A methionine lies on one of the strands of the circadian clock protein KaiB from Mucilaginibacter conchicola, offering a flexible, nonpolar side chain to any partner that approaches. This protein is our target, and we begin with a 94-residue minibinder.

Target sequence: MSDWEQQAEDETFDLRLFVAGTSPVSIRAINNLKSILDEYSSGQYNLEIIDAHQQPTLARDENITALPMLIKKAPNPKRLLVGDMSDRSKVLRGLGINQ

Starting binder: SIYNYDIEDDFFIANVAGKVAKKYGEIIDVENLDVKDNKLILILLTKRDGKELRVTLVVIKDEDDPDITVEAYLRVEDLETGKYTDIDLEDFLN

Every structure and every effect on binding here is a computed prediction, not a measurement.

The methionine is target M69, and the site also includes nonpolar F18, L58, I71 and L80 and charged R16, E62 and K78. The binder meets this surface mainly with its first helix and first strand. Each round makes one replacement in the parent, meaning the best design so far.

## Round 1: position 26

With E to W at position 26, the binder is predicted to hold the target less avidly. In the parent, this first-strand glutamate rests against target L67. Tryptophan gives up that contact and only grazes target T65, which binder A21 now also touches. A large ring usually helps only when it can be buried, and this one seems to find nowhere to settle. We keep the glutamate.

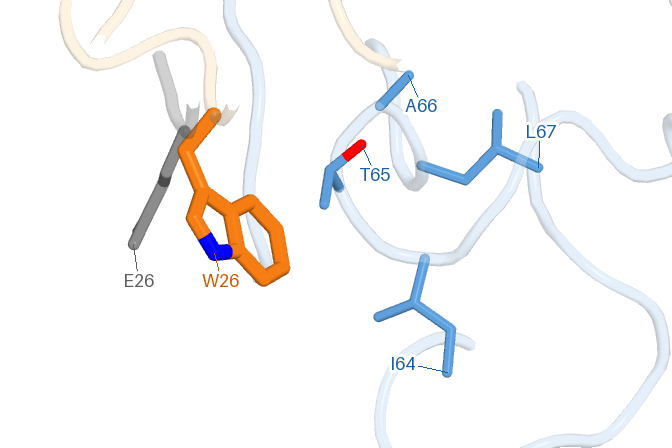
E to W at position 26, with the old side chain in gray, the new one in orange, and target I64, T65, A66 and L67 in blue. Here and below, any dashes link polar atoms that lie close in one sampled model; some don't hold up in repeat predictions, and the text doesn't count them.

## Round 2: position 17

The computed effect of A to L at position 17, judged against the parent, is neutral. Alanine, on the first helix, touches target M69, and leucine reaches target L80 as well. Elsewhere, salt bridges form to target K78 and E62, but binder I13 loses target I71 and binder A14 loses target F18. The gains and losses may cancel, and the parent stays.

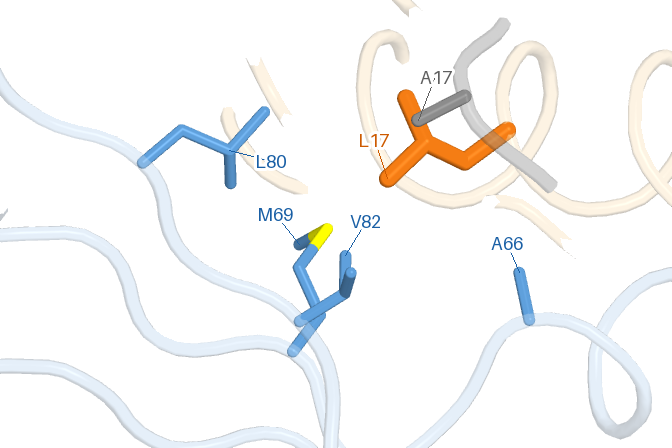
A to L at position 17, with target A66, M69, L80 and V82.

## Round 3: position 33

The binder with L to T at position 33 is a weaker predicted hit than the parent. This first-strand leucine lies along target K78, R79 and L80. Threonine still meets R79 and hydrogen bonds to the backbone of L80, but loses the rest of the packing. The new bond apparently does not repay the lost nonpolar contact, so leucine remains.

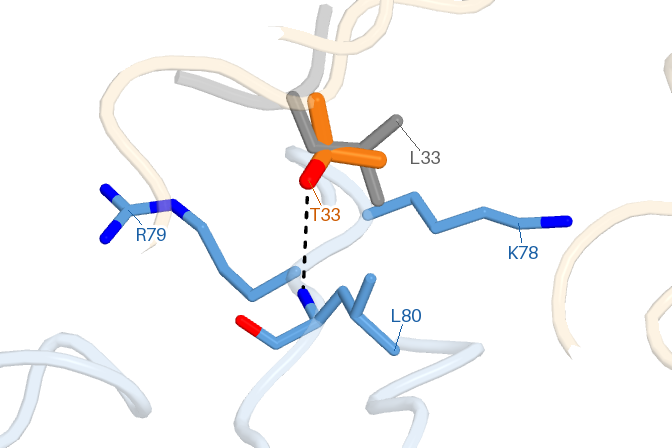
L to T at position 33, beside target K78, R79 and L80.

## Round 4: position 19

The modelled effect of K to P at position 19 is severely detrimental. The helical lysine touches target N63, and their backbones share a hydrogen bond. With proline, the binder cannot be placed reliably on the target, so there are no new contacts to read. Proline lacks an amide hydrogen and restricts the backbone, which makes a disrupted helix the likely cause. The replacement is dropped.

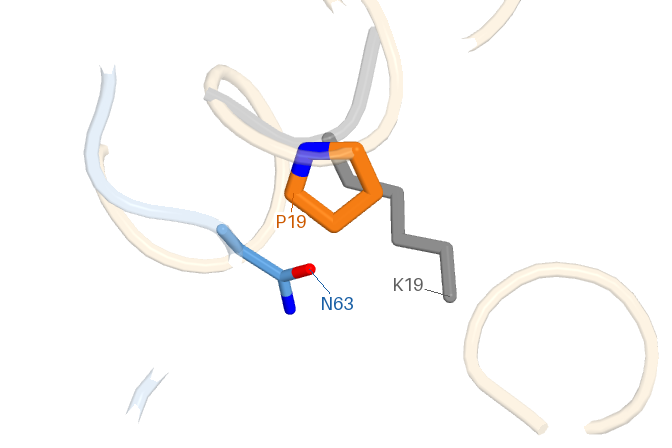
K to P at position 19, with the variant laid onto the parent's pose near target N63.

## Round 5: position 17

With A to V at position 17, the binder is expected to bind more avidly. Valine touches target M69, as alanine does. Along the helix, binder N15 gains hydrogen bonds to the backbone of target T57 and A59, and binder A21 meets target A66, while binder D10 and I13 part from target K73 and I71, respectively. Perhaps compact valine seats the helix in a way that the longer leucine does not. This variant becomes the parent.

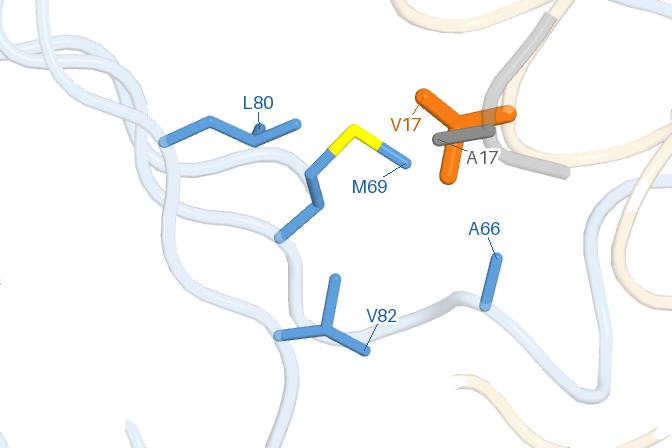
A to V at position 17, with target A66, M69, L80 and V82.

## Round 6: position 33

Against the new parent, A in place of L at position 33 brings a large reduction in predicted binding. Leucine here touches target K78 and R79, whereas alanine reaches only R79. Binder D10 regains target K73, evidently without making up the difference. As with threonine, a shorter side chain seems to leave this stretch poorly covered. We retain leucine.

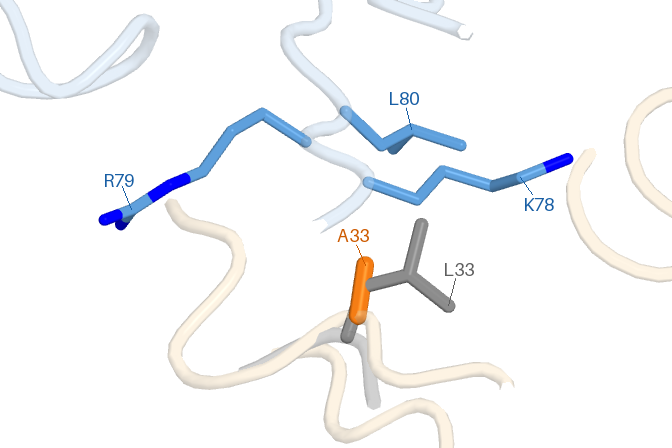
L to A at position 33, beside target K78, R79 and L80.

## Round 7: position 14

A to V at position 14 gives a stronger predicted hit than the parent. From the first helix, alanine contacts target F18 and M69. Valine keeps both and adds target L58, although binder V35 loses target K78. The extra methyl groups plausibly fill spare room among these hydrophobic side chains. We carry V14 forward together with V17.

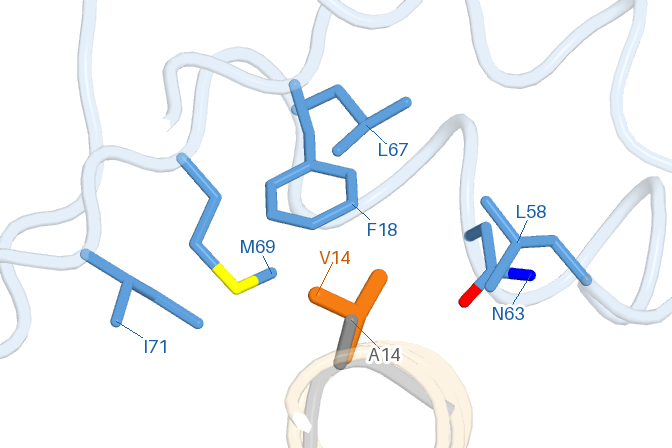
A to V at position 14, among target F18, L58, N63, L67, M69 and I71.

## Round 8: position 18

The effect of G to M at position 18 on modelled binding is neutral. The helical glycine only brushes target E62, N63, T65 and A66, and methionine makes similarly faint contact with target A59, A66, L67 and M69. Binder N15 meanwhile loses its hydrogen bond to target T57 and its contact with target L58. The flexible chain seems to be accommodated without adding a firm hold, and glycine stays.

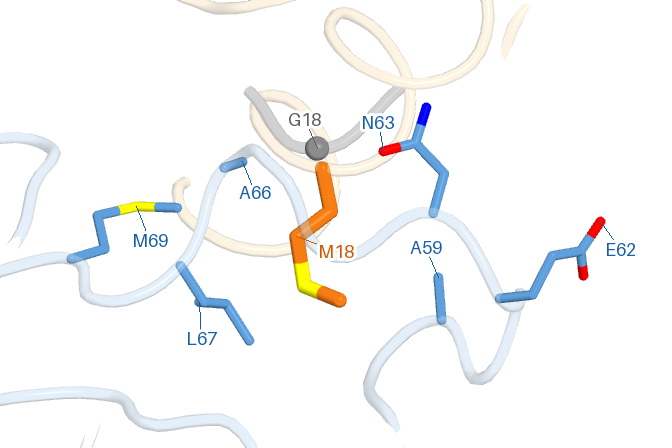
G to M at position 18, with target A59, E62, N63, A66, L67 and M69.

## Round 9: position 14

With V to F at position 14, the binder is predicted to bind far less avidly. Phenylalanine retains target F18, L58 and M69 and also reaches target A52, N63 and L67. The contacts alone do not explain the loss. One possibility is that the ring crowds a space that valine already fills. The parent is unchanged.

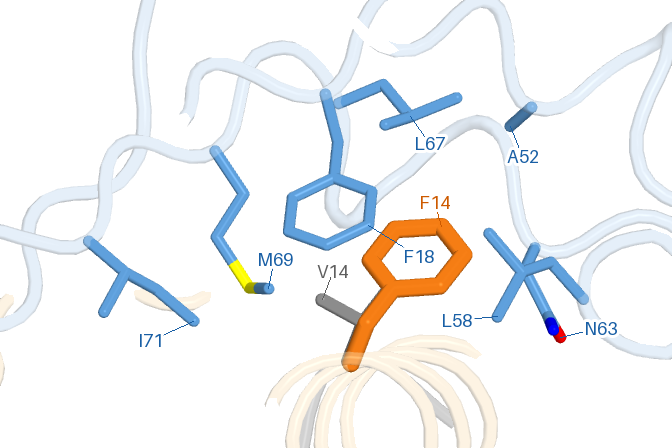
V to F at position 14, among target F18, A52, L58, N63, L67, M69 and I71.

## Round 10: position 21

The computed effect of A to N at position 21, relative to the parent, is an improvement. This helical alanine sits against target T65 and A66. Asparagine stays against A66 and forms a hydrogen bond to T65, while binder N15 loses touch with target L58. An amide is a natural partner for a threonine hydroxyl, which may account for the gain. N21 joins V14 and V17 in the parent.

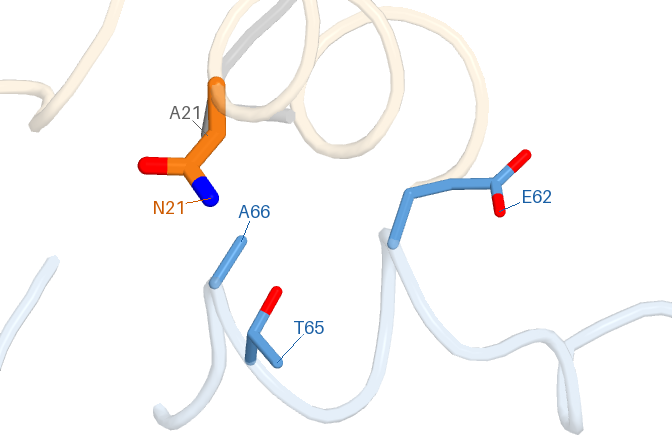
A to N at position 21, near target E62, T65 and A66.

## Round 11: position 14

The binder with V to Q at position 14 is a much weaker predicted hit. Glutamine keeps target F18 and M69 but trades L58 for L67, and binder N15 loses its hydrogen bond to the backbone of target T57. Burying an amide among nonpolar groups probably costs its bonds to water with little in return. We keep valine.

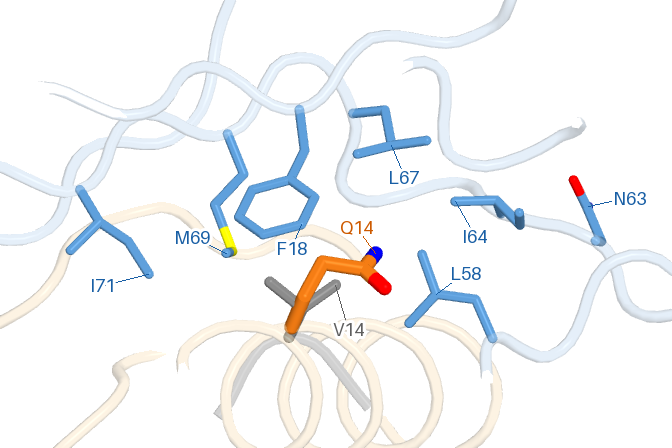
V to Q at position 14, among target F18, L58, N63, I64, L67, M69 and I71.

## Round 12: position 10

D to Y at position 10 is strongly detrimental to predicted binding. The helical aspartate forms salt bridges with target R16 and K78 and touches target F18 and I71. Tyrosine lies against target I71 and K73 and hydrogen bonds to K78, but the salt bridges disappear. Binder L33 and L42 also lose target R79 and L80, respectively. This basic patch appears to need a negative charge, and aspartate is retained.

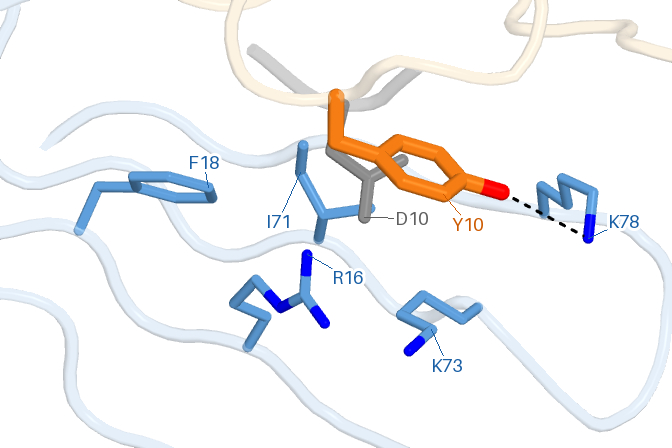
D to Y at position 10, with target R16, F18, I71, K73 and K78.

## Round 13: position 18

With G to W at position 18, the binder is expected to hold the target much less avidly. Where glycine hardly reaches the target, tryptophan presses against its A52, L58, A59, I64 and L67 and hydrogen bonds to the backbone of A66. Binder N21 and K22 find new contacts, but binder N15 loses its hydrogen bond to target N63, and binder K19 and K22 lose interactions with target E62. The rigid ring may force a rearrangement that pliable methionine largely avoids. Glycine remains.

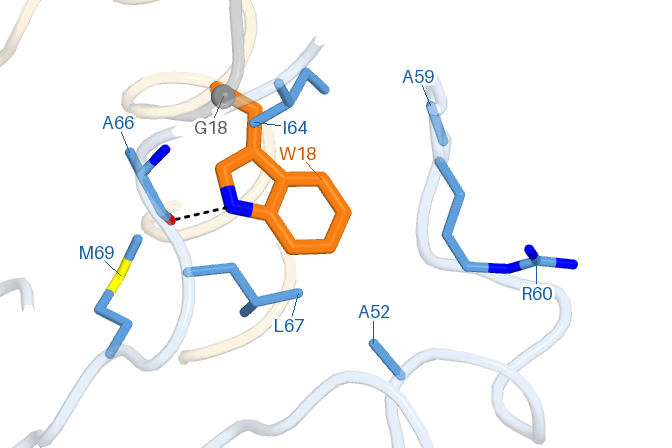
G to W at position 18, with target A52, A59, R60, I64, A66, L67 and M69.

## Round 14: position 21

Judged against the parent, N to D at position 21 reduces computed binding. Like asparagine, aspartate hydrogen bonds to target T65 and touches target A66, and it also leans on T65, so the contacts offer no clear cause. Its charge may be costly to bury, or unwelcome near target E62. We keep the neutral amide.

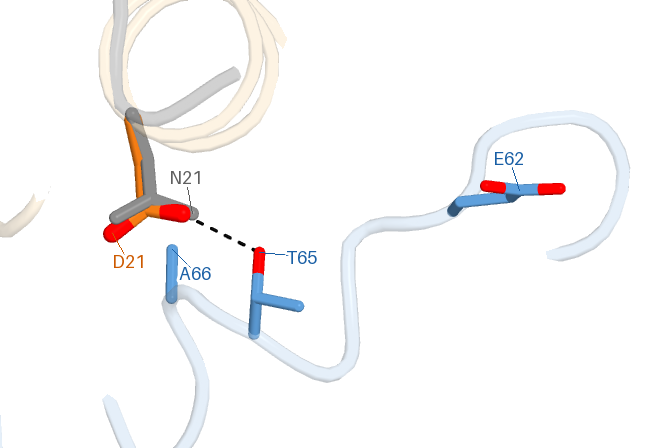
N to D at position 21, near target E62, T65 and A66.

## Round 15: position 33

L to K at position 33 yields a far weaker predicted hit than the parent. Leucine's contacts with target K78 and R79 vanish, and lysine finds no lasting partner. Binder E8 and D10 gain salt bridges to target K78 and K73, respectively, while binder K19 loses its bridge to target E62. Repulsion from the basic K78 and R79 may compound the loss of leucine's packing. The parent stands.

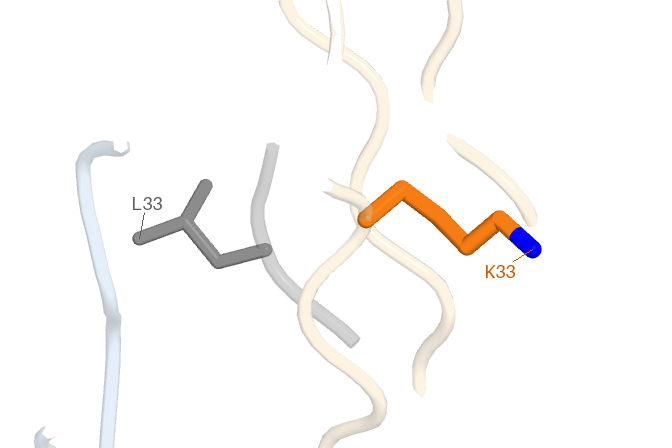
L to K at position 33, with the parent laid onto the variant's pose and no target residue near enough to draw.

## Round 16: position 22

The predicted effect of K to V at position 22 is highly detrimental. The helical lysine touches target E62 in the parent and forms a salt bridge with it in the starting design. With valine, no dependable arrangement of the complex emerges. Losing a positive charge beside an acid may matter, as may valine's lower preference for helices, but we cannot separate these causes. Lysine stays.

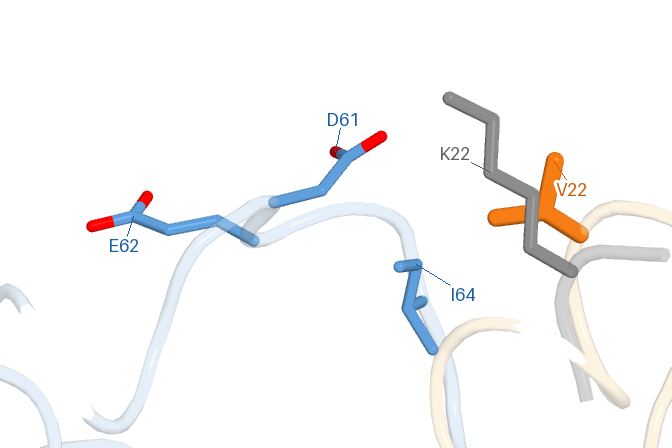
K to V at position 22, near target D61, E62 and I64.

## What the target wants

The best design overall is the one from round 10, which carries A to V at position 14, A to V at position 17 and A to N at position 21. It is predicted to bind far better than the starting binder, and its interface is modelled with confidence.

Final binder: SIYNYDIEDDFFIVNVVGKVNKKYGEIIDVENLDVKDNKLILILLTKRDGKELRVTLVVIKDEDDPDITVEAYLRVEDLETGKYTDIDLEDFLN

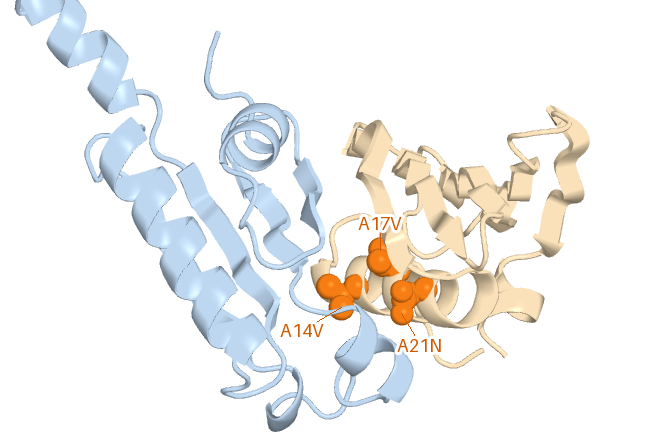
The whole final complex, with the target in pale blue, the binder in pale orange and the side chains that differ from the start as orange spheres.

The predictions favor a binder helix with compact hydrophobic side chains at its center: valine at position 14 against target F18, L58 and M69, and valine at position 17 against M69. Around these they favor matched polar groups, with aspartate at position 10 for target R16 and K78, neutral asparagine at position 21 for target T65, and lysines retained at positions 19 and 22 beside target E62. On the binder's strand, leucine is preferred at position 33, along target K78 and R79. Binder F11, N15, I27, V30 and L42 also make contact, but their preferences are untested.

The predictions argue against aromatic rings at binder positions 10, 14, 18 and 26, a polar side chain at 14, proline at 19, an acid at 21, valine at 22, and a short or positively charged residue at 33. Leucine at 17 and methionine at 18 are tolerated without gain. On this surface, the favored additions are small ones that match the local chemistry and leave the charged contacts in place.